# Designing a minibinder against glutamate racemase

The target is a glutamate racemase from Chloroflexota, an enzyme that interconverts L- and D-glutamate. The site is a largely helical surface where many arginines and lysines lie among acidic and nonpolar side chains. The structures and binding outcomes described here all come from computation, and none has been measured.

Target sequence: MSDSRPIGLLDSGVGGLSVLREVQRLLPGEAVRYVADQAHLPYGTRSVDELRALVERIVRFLIAQECKLIVIACNAANTAALHYLRAQFPDLPIVGMEPAVKPAAERTRSGVIGVLTTQTTAQGALYANIVKRFAQHVRVVTQICPELVTLVEQGAPEDASAQRTVAECLAPLQAAGADHIVLGCTHFPFLMRHMQAVLGDAVTLVDPAPAVARQVRRVLEARDALNSATRPGEALYFTSGAPEHFSRVATQLLGMPIQATLLD

Starting binder, 82 residues: MTKLDKFLKKNDLEAYSNPFYLILDEFIHFLKKKGIDPKKETGDELIEVFKEMRKYQDDDEAYDVFEKSLKNEEFLEILRDF

Here is the predicted structure of the unmutated complex.
Amino acid sequence: MSDSRPIGLLDSGVGGLSVLREVQRLLPGEAVRYVADQAHLPYGTRSVDELRALVERIVRFLIAQECKLIVIACNAANTAALHYLRAQFPDLPIVGMEPAVKPAAERTRSGVIGVLTTQTTAQGALYANIVKRFAQHVRVVTQICPELVTLVEQGAPEDASAQRTVAECLAPLQAAGADHIVLGCTHFPFLMRHMQAVLGDAVTLVDPAPAVARQVRRVLEARDALNSATRPGEALYFTSGAPEHFSRVATQLLGMPIQATLLD
Amino acid sequence: MTKLDKFLKKNDLEAYSNPFYLILDEFIHFLKKKGIDPKKETGDELIEVFKEMRKYQDDDEAYDVFEKSLKNEEFLEILRDF
Repeated sequence: MSDSRPIGLLDSGVGGLSVLREVQRLLPGEAVRYVADQAHLPYGTRSVDELRALVERIVRFLIAQECKLIVIACNAANTAALHYLRAQFPDLPIVGMEPAVKPAAERTRSGVIGVLTTQTTAQGALYANIVKRFAQHVRVVTQICPELVTLVEQGAPEDASAQRTVAECLAPLQAAGADHIVLGCTHFPFLMRHMQAVLGDAVTLVDPAPAVARQVRRVLEARDALNSATRPGEALYFTSGAPEHFSRVATQLLGMPIQATLLD
Repeated sequence: MTKLDKFLKKNDLEAYSNPFYLILDEFIHFLKKKGIDPKKETGDELIEVFKEMRKYQDDDEAYDVFEKSLKNEEFLEILRDF
């Protein structure tokens, strides 16, 4: 039997849409509910306790929306809250973000990989444990660039100023000789075109979002909870910020009409 | 900390924290579909069932480490209580 209950996704802003689009591409019959907590941007510098409280409130909203699975589509929220939320909601399947350090470390030919991320993610135990386990044999260069989150929240413009900001953020990774750069924030895949223009073909950008979508499918398969519908599932979008602003930016980023409502 | 979190920390497996939760969920649901009560099975019997589940999975180090953990009595208790 088909399970028509939606998949819930959350992020601080528009960044989690990079995960949403991968879930929709892999599982087009699934209904989705997306929450952007834009009243509390940015997440990338907030304390663990604050993030846990913010994210738990959103998870409770998504449970009330009858979501069958929740994706923490935010690297900072994942680092701070994933284990906490799983302990609070043991019967709810929760899929998180992992830094794609392992595949980058395995594929590097220069022996240097970059991780482009936020302060909260870089300081988290998850990041440290993954580097310790999977990247001992390579040089890992961590770059924290909050300006890129701001750029994506403005719609990822392609003007000279935006291009200059991206180039400045990538310069230390280029100088270190990184041949793989992990996109350690869900906002950053929306800047892949900007980044590739700076980096050329010799540097591979690693987006963890496709792997997260495959994890969502695997969890739903194990639970017999896939939606077998052949028509595209309904997508509903909520923001704690300004719905018109979210709607405009999301429409620009995804290239299709998006209309959000206020998350009260 | 959950019992699973404590087990992973004790065994220097903290890098596997996310995949272990997901594989545990997958395995528990596989056992339910097969009508197998993990409290009535030995660790060796559970390993054989886990191998049956895996034959449709990509080759993945996390599944290898999970399978190995089924030889550990503390981990078997976590599975049986999950």

Helix 2 of the binder supplies much of the starting interface, running from target His83 and Arg86 to Ala222 and Arg223. The binder loop before it rests against target Asn129, Ile130 and Arg133, while binder helix 4 reaches target Lys102, Arg133 and Arg218. Each variant is made from the best design so far, the incumbent, and compared with it.

## Helix 2 and the flanking loops

The first variant, D12E+D25E, is inferior by the score. In the incumbent, loop residue Asp12 forms a salt bridge with target Lys132, and Asp25 of helix 2 forms one with target Arg223. Glutamate keeps the charge but adds a methylene group. The variant cannot be placed reliably on the target, so a mismatch in reach at either position is only an inference.

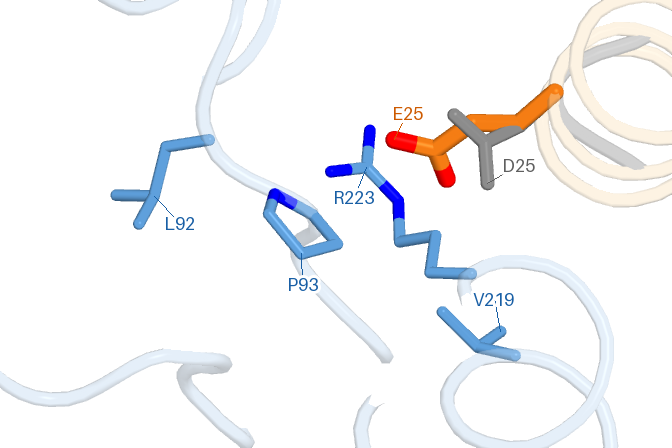
D25E overlaid on the incumbent's pose, with the old side chain in gray, the new one in orange, and target Leu92, Pro93, Val219 and Arg223 in blue. In every panel, a dashed line is a polar contact in that particular model; only those that persist from model to model count as bonds in the text.

L22W+K33S proves far inferior by the score and yields no dependable pose. Binder Leu22 lies against target Gln215, while Lys33, farther along helix 2, pairs with target Asp224 and hydrogen-bonds to the backbone of Glu221 and Ala222. Tryptophan may be too bulky for its place, and serine has neither the length nor the charge of lysine.

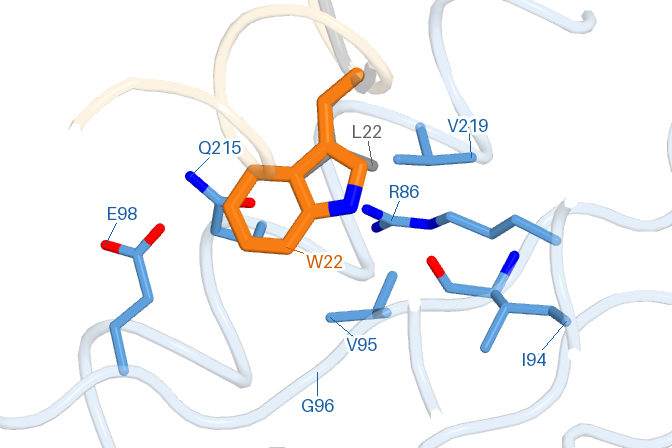
L22W overlaid on the incumbent's pose, near target Val95, Gln215 and Val219.

By the score, N18Q+D25Q is inferior to the incumbent. Binder Asn18 hydrogen-bonds to target Arg86 and rests against Glu98, and glutamine would carry its amide farther out. At position 25, glutamine removes the charge that pairs with target Arg223. Either swap could be costly, but the variant's placement is too uncertain to show its contacts.

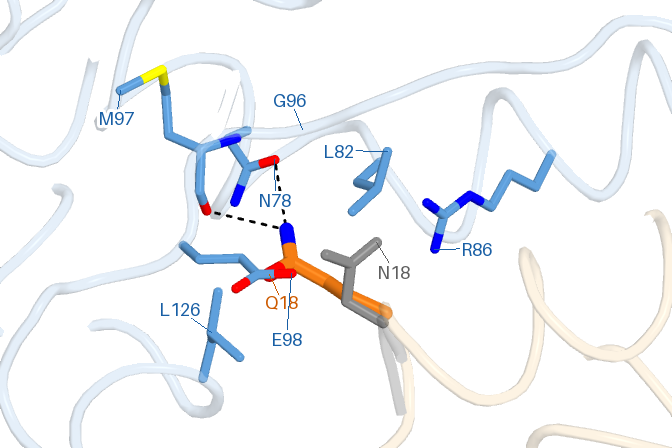
N18Q among target Leu82, Arg86, Gly96 and Glu98.

With S17D+P19L+L22F+E26N, the design is far inferior by the score. In the incumbent's helix 2, Ser17 hydrogen-bonds to target His83, Pro19 grazes Glu98, Leu22 meets Gln215, and Glu26 leans on Ala222. No trustworthy pose emerges. A larger aromatic residue at position 22 again accompanies a large loss, which suggests crowding, although the other swaps could equally be responsible.

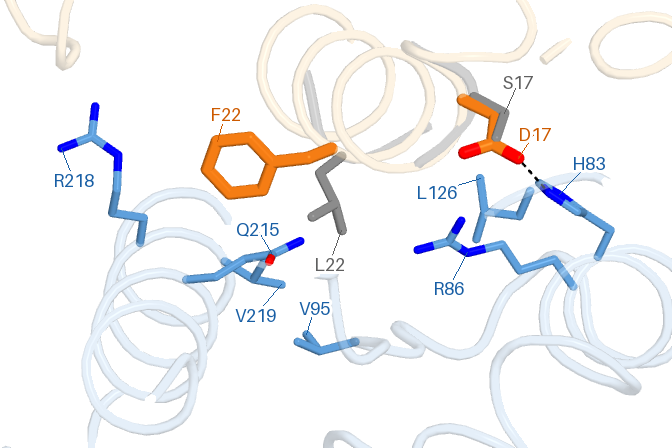
L22F and S17D, with target His83, Arg86, Val95 and Gln215.

N18E+E26D is also far inferior by the score. Glutamate at binder position 18 might attract target Arg86, the partner of Asn18, but would also bring negative charge near target Glu98. Aspartate at 26 offers less carbon surface to lay against target Ala222. These explanations remain tentative because the model settles on no clear arrangement.

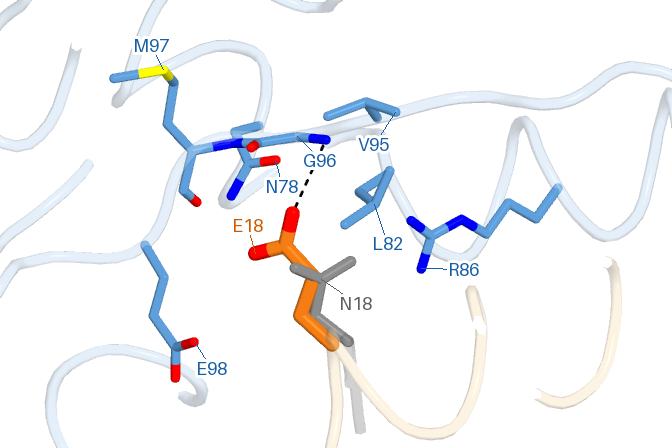
N18E beside target Leu82, Arg86 and Glu98.

The score marks Y21Q+H29K as inferior. Both swaps remove a ring from helix 2: Tyr21 lies against target Arg86, and His29 covers target Ala222 and Arg223. Flexible chains may replace these flat surfaces poorly, and lysine could be repelled by the arginine. The new side chains cannot be located with confidence.

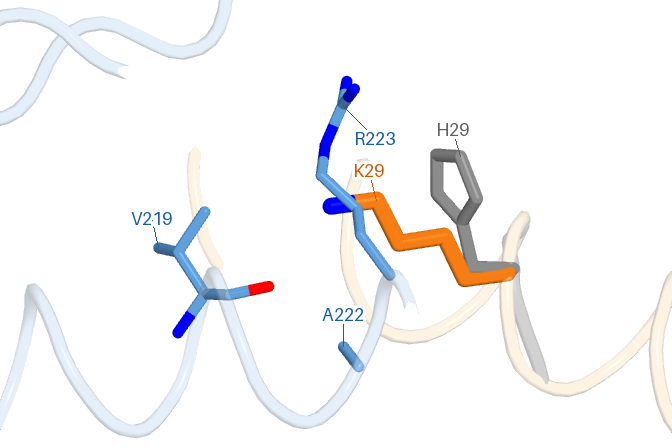
H29K overlaid on the incumbent's pose, near target Val219, Ala222 and Arg223.

A pair of loop swaps, A15Y+D60E, is inferior by the score, leaving the starting design as the incumbent. Binder Ala15 nestles against target Asn129, Ile130 and Arg133, whereas Asp60 only brushes target Lys102. A space suited to a methyl group may not accept tyrosine, though there is no reliable pose in which to check this.

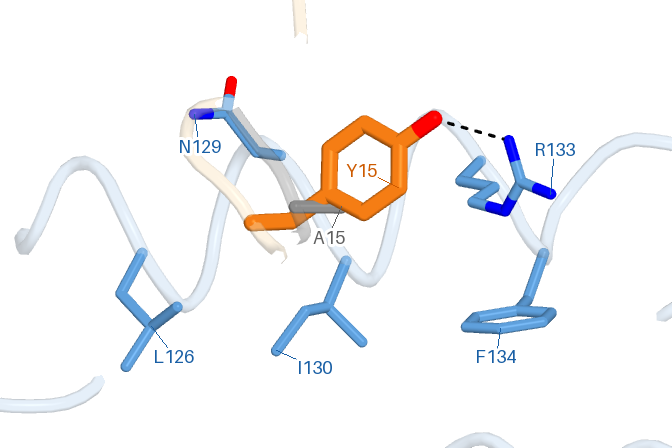
A15Y against target Asn129, Ile130, Arg133 and Phe134.

## Around target Glu98, Lys102 and Arg218

P19D+T42D is superior by the score and becomes the incumbent. Binder Pro19, early in helix 2, only skims target Glu98, and Asp19 keeps no lasting contact. Loop position 42 has none before or after. The contacts therefore do not explain the gain, which might arise from the binder's own fold or its added negative charge.

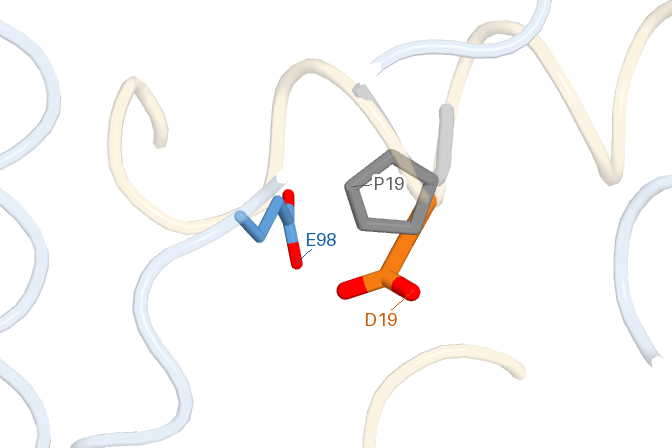
P19D, shown with target Glu98.

Adding D5A+E61D gives a variant that is superior by the score, and both swaps carry forward. In helix 1, alanine gives up the hydrogen bond from Asp5 to target His83. In helix 4, Glu61 by now only brushes target Lys102 and Phe134, whereas the shorter Asp61 forms a salt bridge with Lys102.

Elsewhere, binder Asp58 pairs with target Arg218, Glu26 settles against that arginine, and Tyr21 gains a hydrogen bond to the backbone of target Leu92. Better charge pairing plausibly outweighs the lost bond, but neither swap is tested alone.

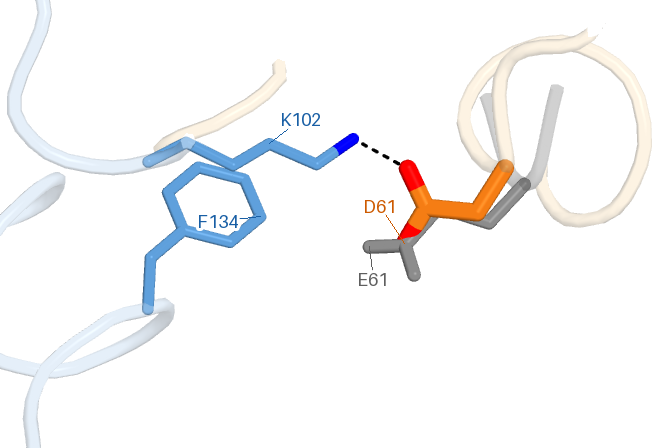
E61D beside target Lys102 and Phe134.

E26I+K68E takes over as the incumbent, being superior by the score. Like the glutamate it replaces, binder Ile26 rests on target Arg218 and Ala222. A nonpolar side chain may better suit the alanine's methyl group and the arginine's carbon stem. Position 68 in helix 4 has no persistent contact in either form, yet its charge reversal could also help near so many basic residues.

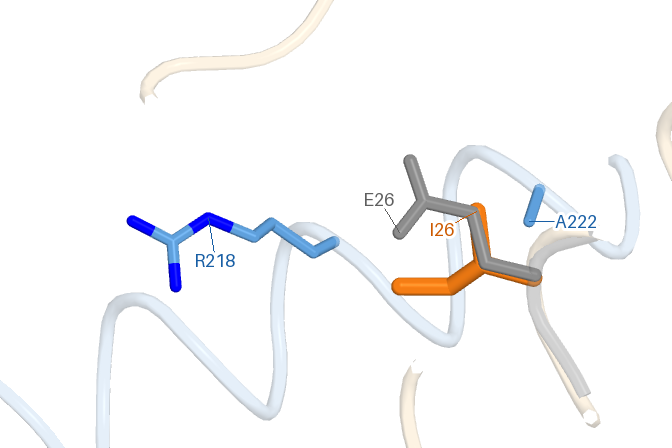
E26I against target Arg218 and Ala222.

## Around target Arg86 and Arg133

Y21S+V49A is far inferior by the score. Binder Ser21 still touches target Arg86 and even hydrogen-bonds to it, but tyrosine's bond to the Leu92 backbone is gone. Binder Asn18 also loses its bond to Arg86, and Asp60 its salt bridge with target Lys102. Position 49 in helix 3 has no stable target contact, so any effect there is probably through the binder's internal packing.

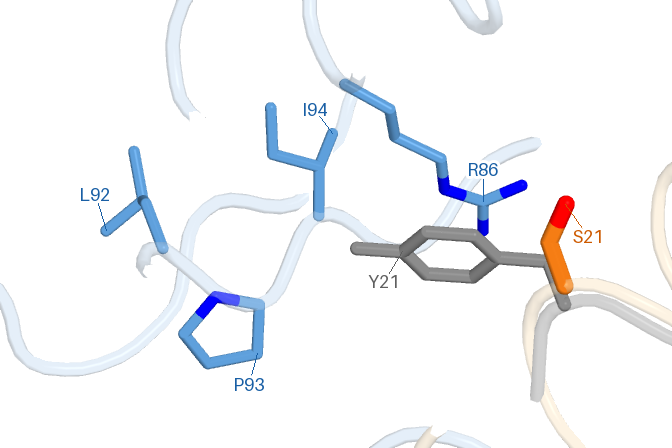
Y21S with target Arg86, Leu92, Pro93 and Ile94.

Compared with the incumbent, T2R+D12N+E14N+Y21W is inferior by the score. Binder Trp21 spreads over target Arg86, Pro93 and Ile94 but lacks the hydrogen bond to Leu92. Neutral Asn12 loses the salt bridge with target Lys132 and a backbone hydrogen bond to Arg133. Arg2 drops a faint contact with target Ala87, while Asn14 stays against Asn129. The broader packing apparently does not repay the lost polar interactions.

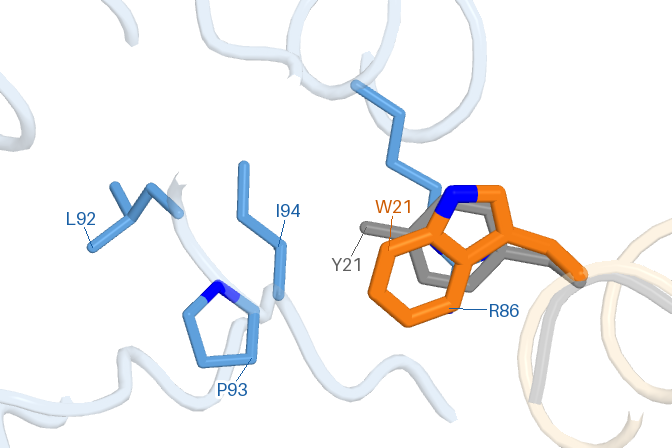
Y21W with target Arg86, Leu92, Pro93 and Ile94.

A15D+I26M+E67M+E68Y comes out far inferior by the score, with no credible placement. Aspartate puts a charge where binder Ala15 fits against target Asn129, Ile130, Arg133 and Phe134, and shedding its water there could be costly. Methionine replaces the more rigid Ile26 beside target Arg218 and Ala222. Binder Glu67 and Glu68 have no regular partners, but losing their charge may matter too.

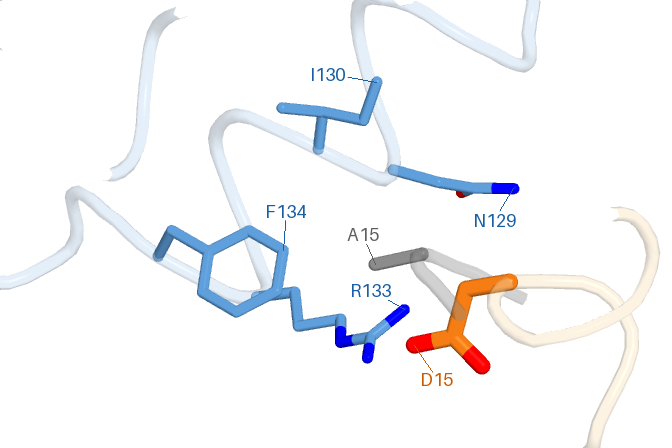
A15D among target Asn129, Ile130, Arg133 and Phe134.

The helix 2 variant S17Y+N18Y+Y21E+H29M is far inferior by the score. Locally, its contacts look reasonable: Tyr17 meets target His83, Tyr18 meets Leu82 and His83, Glu21 pairs with Arg86, and Met29 stays on Ala222 and Arg223. However, the hydrogen bonds of binder Asn18 and Tyr21 disappear, and the whole binder shifts.

Binder Leu22, Lys55 and Tyr56 gain contacts with target Val219, Glu221 and Arg217, respectively, while Ala15 and Tyr16 leave target Arg133 and Ala15 also leaves Phe134. The exchange seems to cost more than it returns.

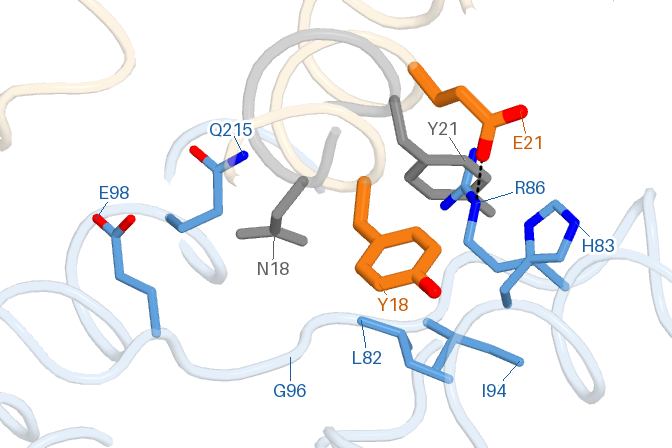
N18Y and Y21E near target Leu82, His83, Arg86 and Glu98.

A5D+F20M+Y21S+V49A is superior by the score and replaces the incumbent. Where binder Ala5 has no lasting contact, the restored Asp5 forms a salt bridge with target Arg86, which Ser21 now only grazes. Positions 20 and 49 have no steady target partners before or after. The binder shifts, bringing Ala15 onto target Ala125 and Leu126, and Tyr16 onto Leu126. Binder Glu14 and Ala15 leave target Asn129, and Asp12 loses its backbone bond to Arg133.

Y21S+V49A alone is far inferior on the same background, so A5D, F20M or both must reverse the result. One reading is that removing the tyrosine ring pays off when Asp5 can take over at Arg86.

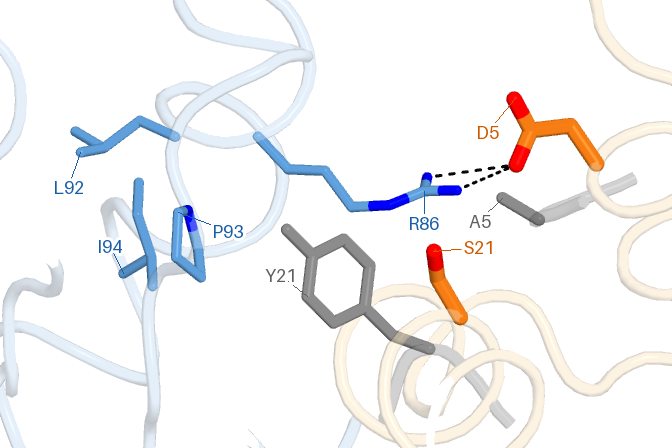
Y21S and A5D with target Arg86, Leu92, Pro93 and Ile94.

## Helix 1 and the far end of helix 2

By the score, D5E+H29Y is far inferior to the incumbent. Glutamate lengthens the binder side chain that pairs with target Arg86. Tyrosine enlarges the ring at position 29, where histidine lies on target Glu221 and Ala222 and hydrogen-bonds to the Glu221 backbone. Either swap may spoil a close fit, but the resulting pose is too uncertain to tell.

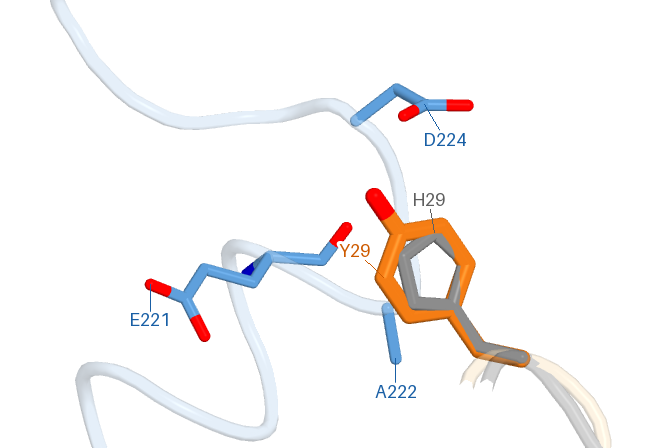
H29Y overlaid on the incumbent's pose, near target Glu221, Ala222 and Asp224.

## The interface as a whole

The best design carries P19D+F20M+Y21S+E26I+T42D+V49A+E61D+K68E, with position 5 back at its original aspartate. It is far superior to the start by the score, and its interface is predicted with confidence.

Final sequence: MTKLDKFLKKNDLEAYSNDMSLILDIFIHFLKKKGIDPKKEDGDELIEAFKEMRKYQDDDDAYDVFEESLKNEEFLEILRDF

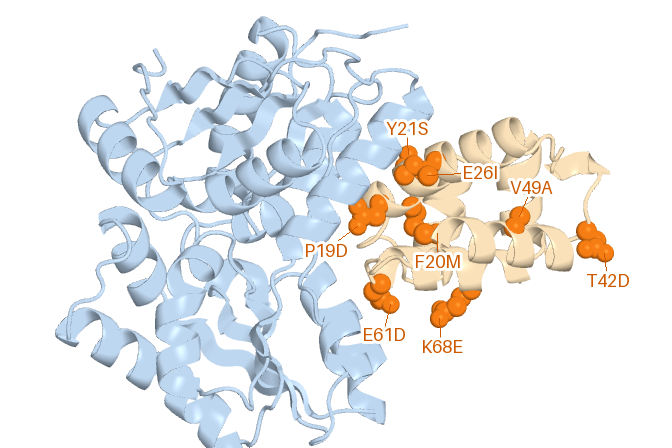
The final complex, with the target in pale blue, the binder in pale orange, and side chains that differ from the start as orange spheres.

The predictions favor a binder whose helix 2 presents moderately sized nonpolar side chains: Leu22 on target Val95 and Val219, and Ile26 on Arg218 and Val219. Polar binder residues flank them, with Asn18 bonding to the backbone of target Ile94 and His29 to that of Glu221. In the preceding loop, small Ala15 and aromatic Tyr16 cover the area around target Leu126, while binder Tyr63 engages target Gln215 and Arg218.

They also favor acids facing the target's basic residues. Binder Asp5 pairs with Arg86, Asp25 with Arg223, Asp58 with Arg107, Asp59 with Arg218, Asp64 with Lys102, and Asp61 and Glu68 with Arg133. Further negative charge calls for care, since binder Asp19 and Asp60 already lie near target Glu98, and Asp64 near Glu106.

The predictions disfavor variants with bulk or charge at binder position 15, aromatic rings at 22, longer side chains at 5, 18 or 25, or replacements for His29. Serine at 21 is favored only in the company of Asp5 and Met20. Because every variant combines swaps, each preference is an inference, but together they point to compact nonpolar packing surrounded by well-placed, mostly short acidic side chains.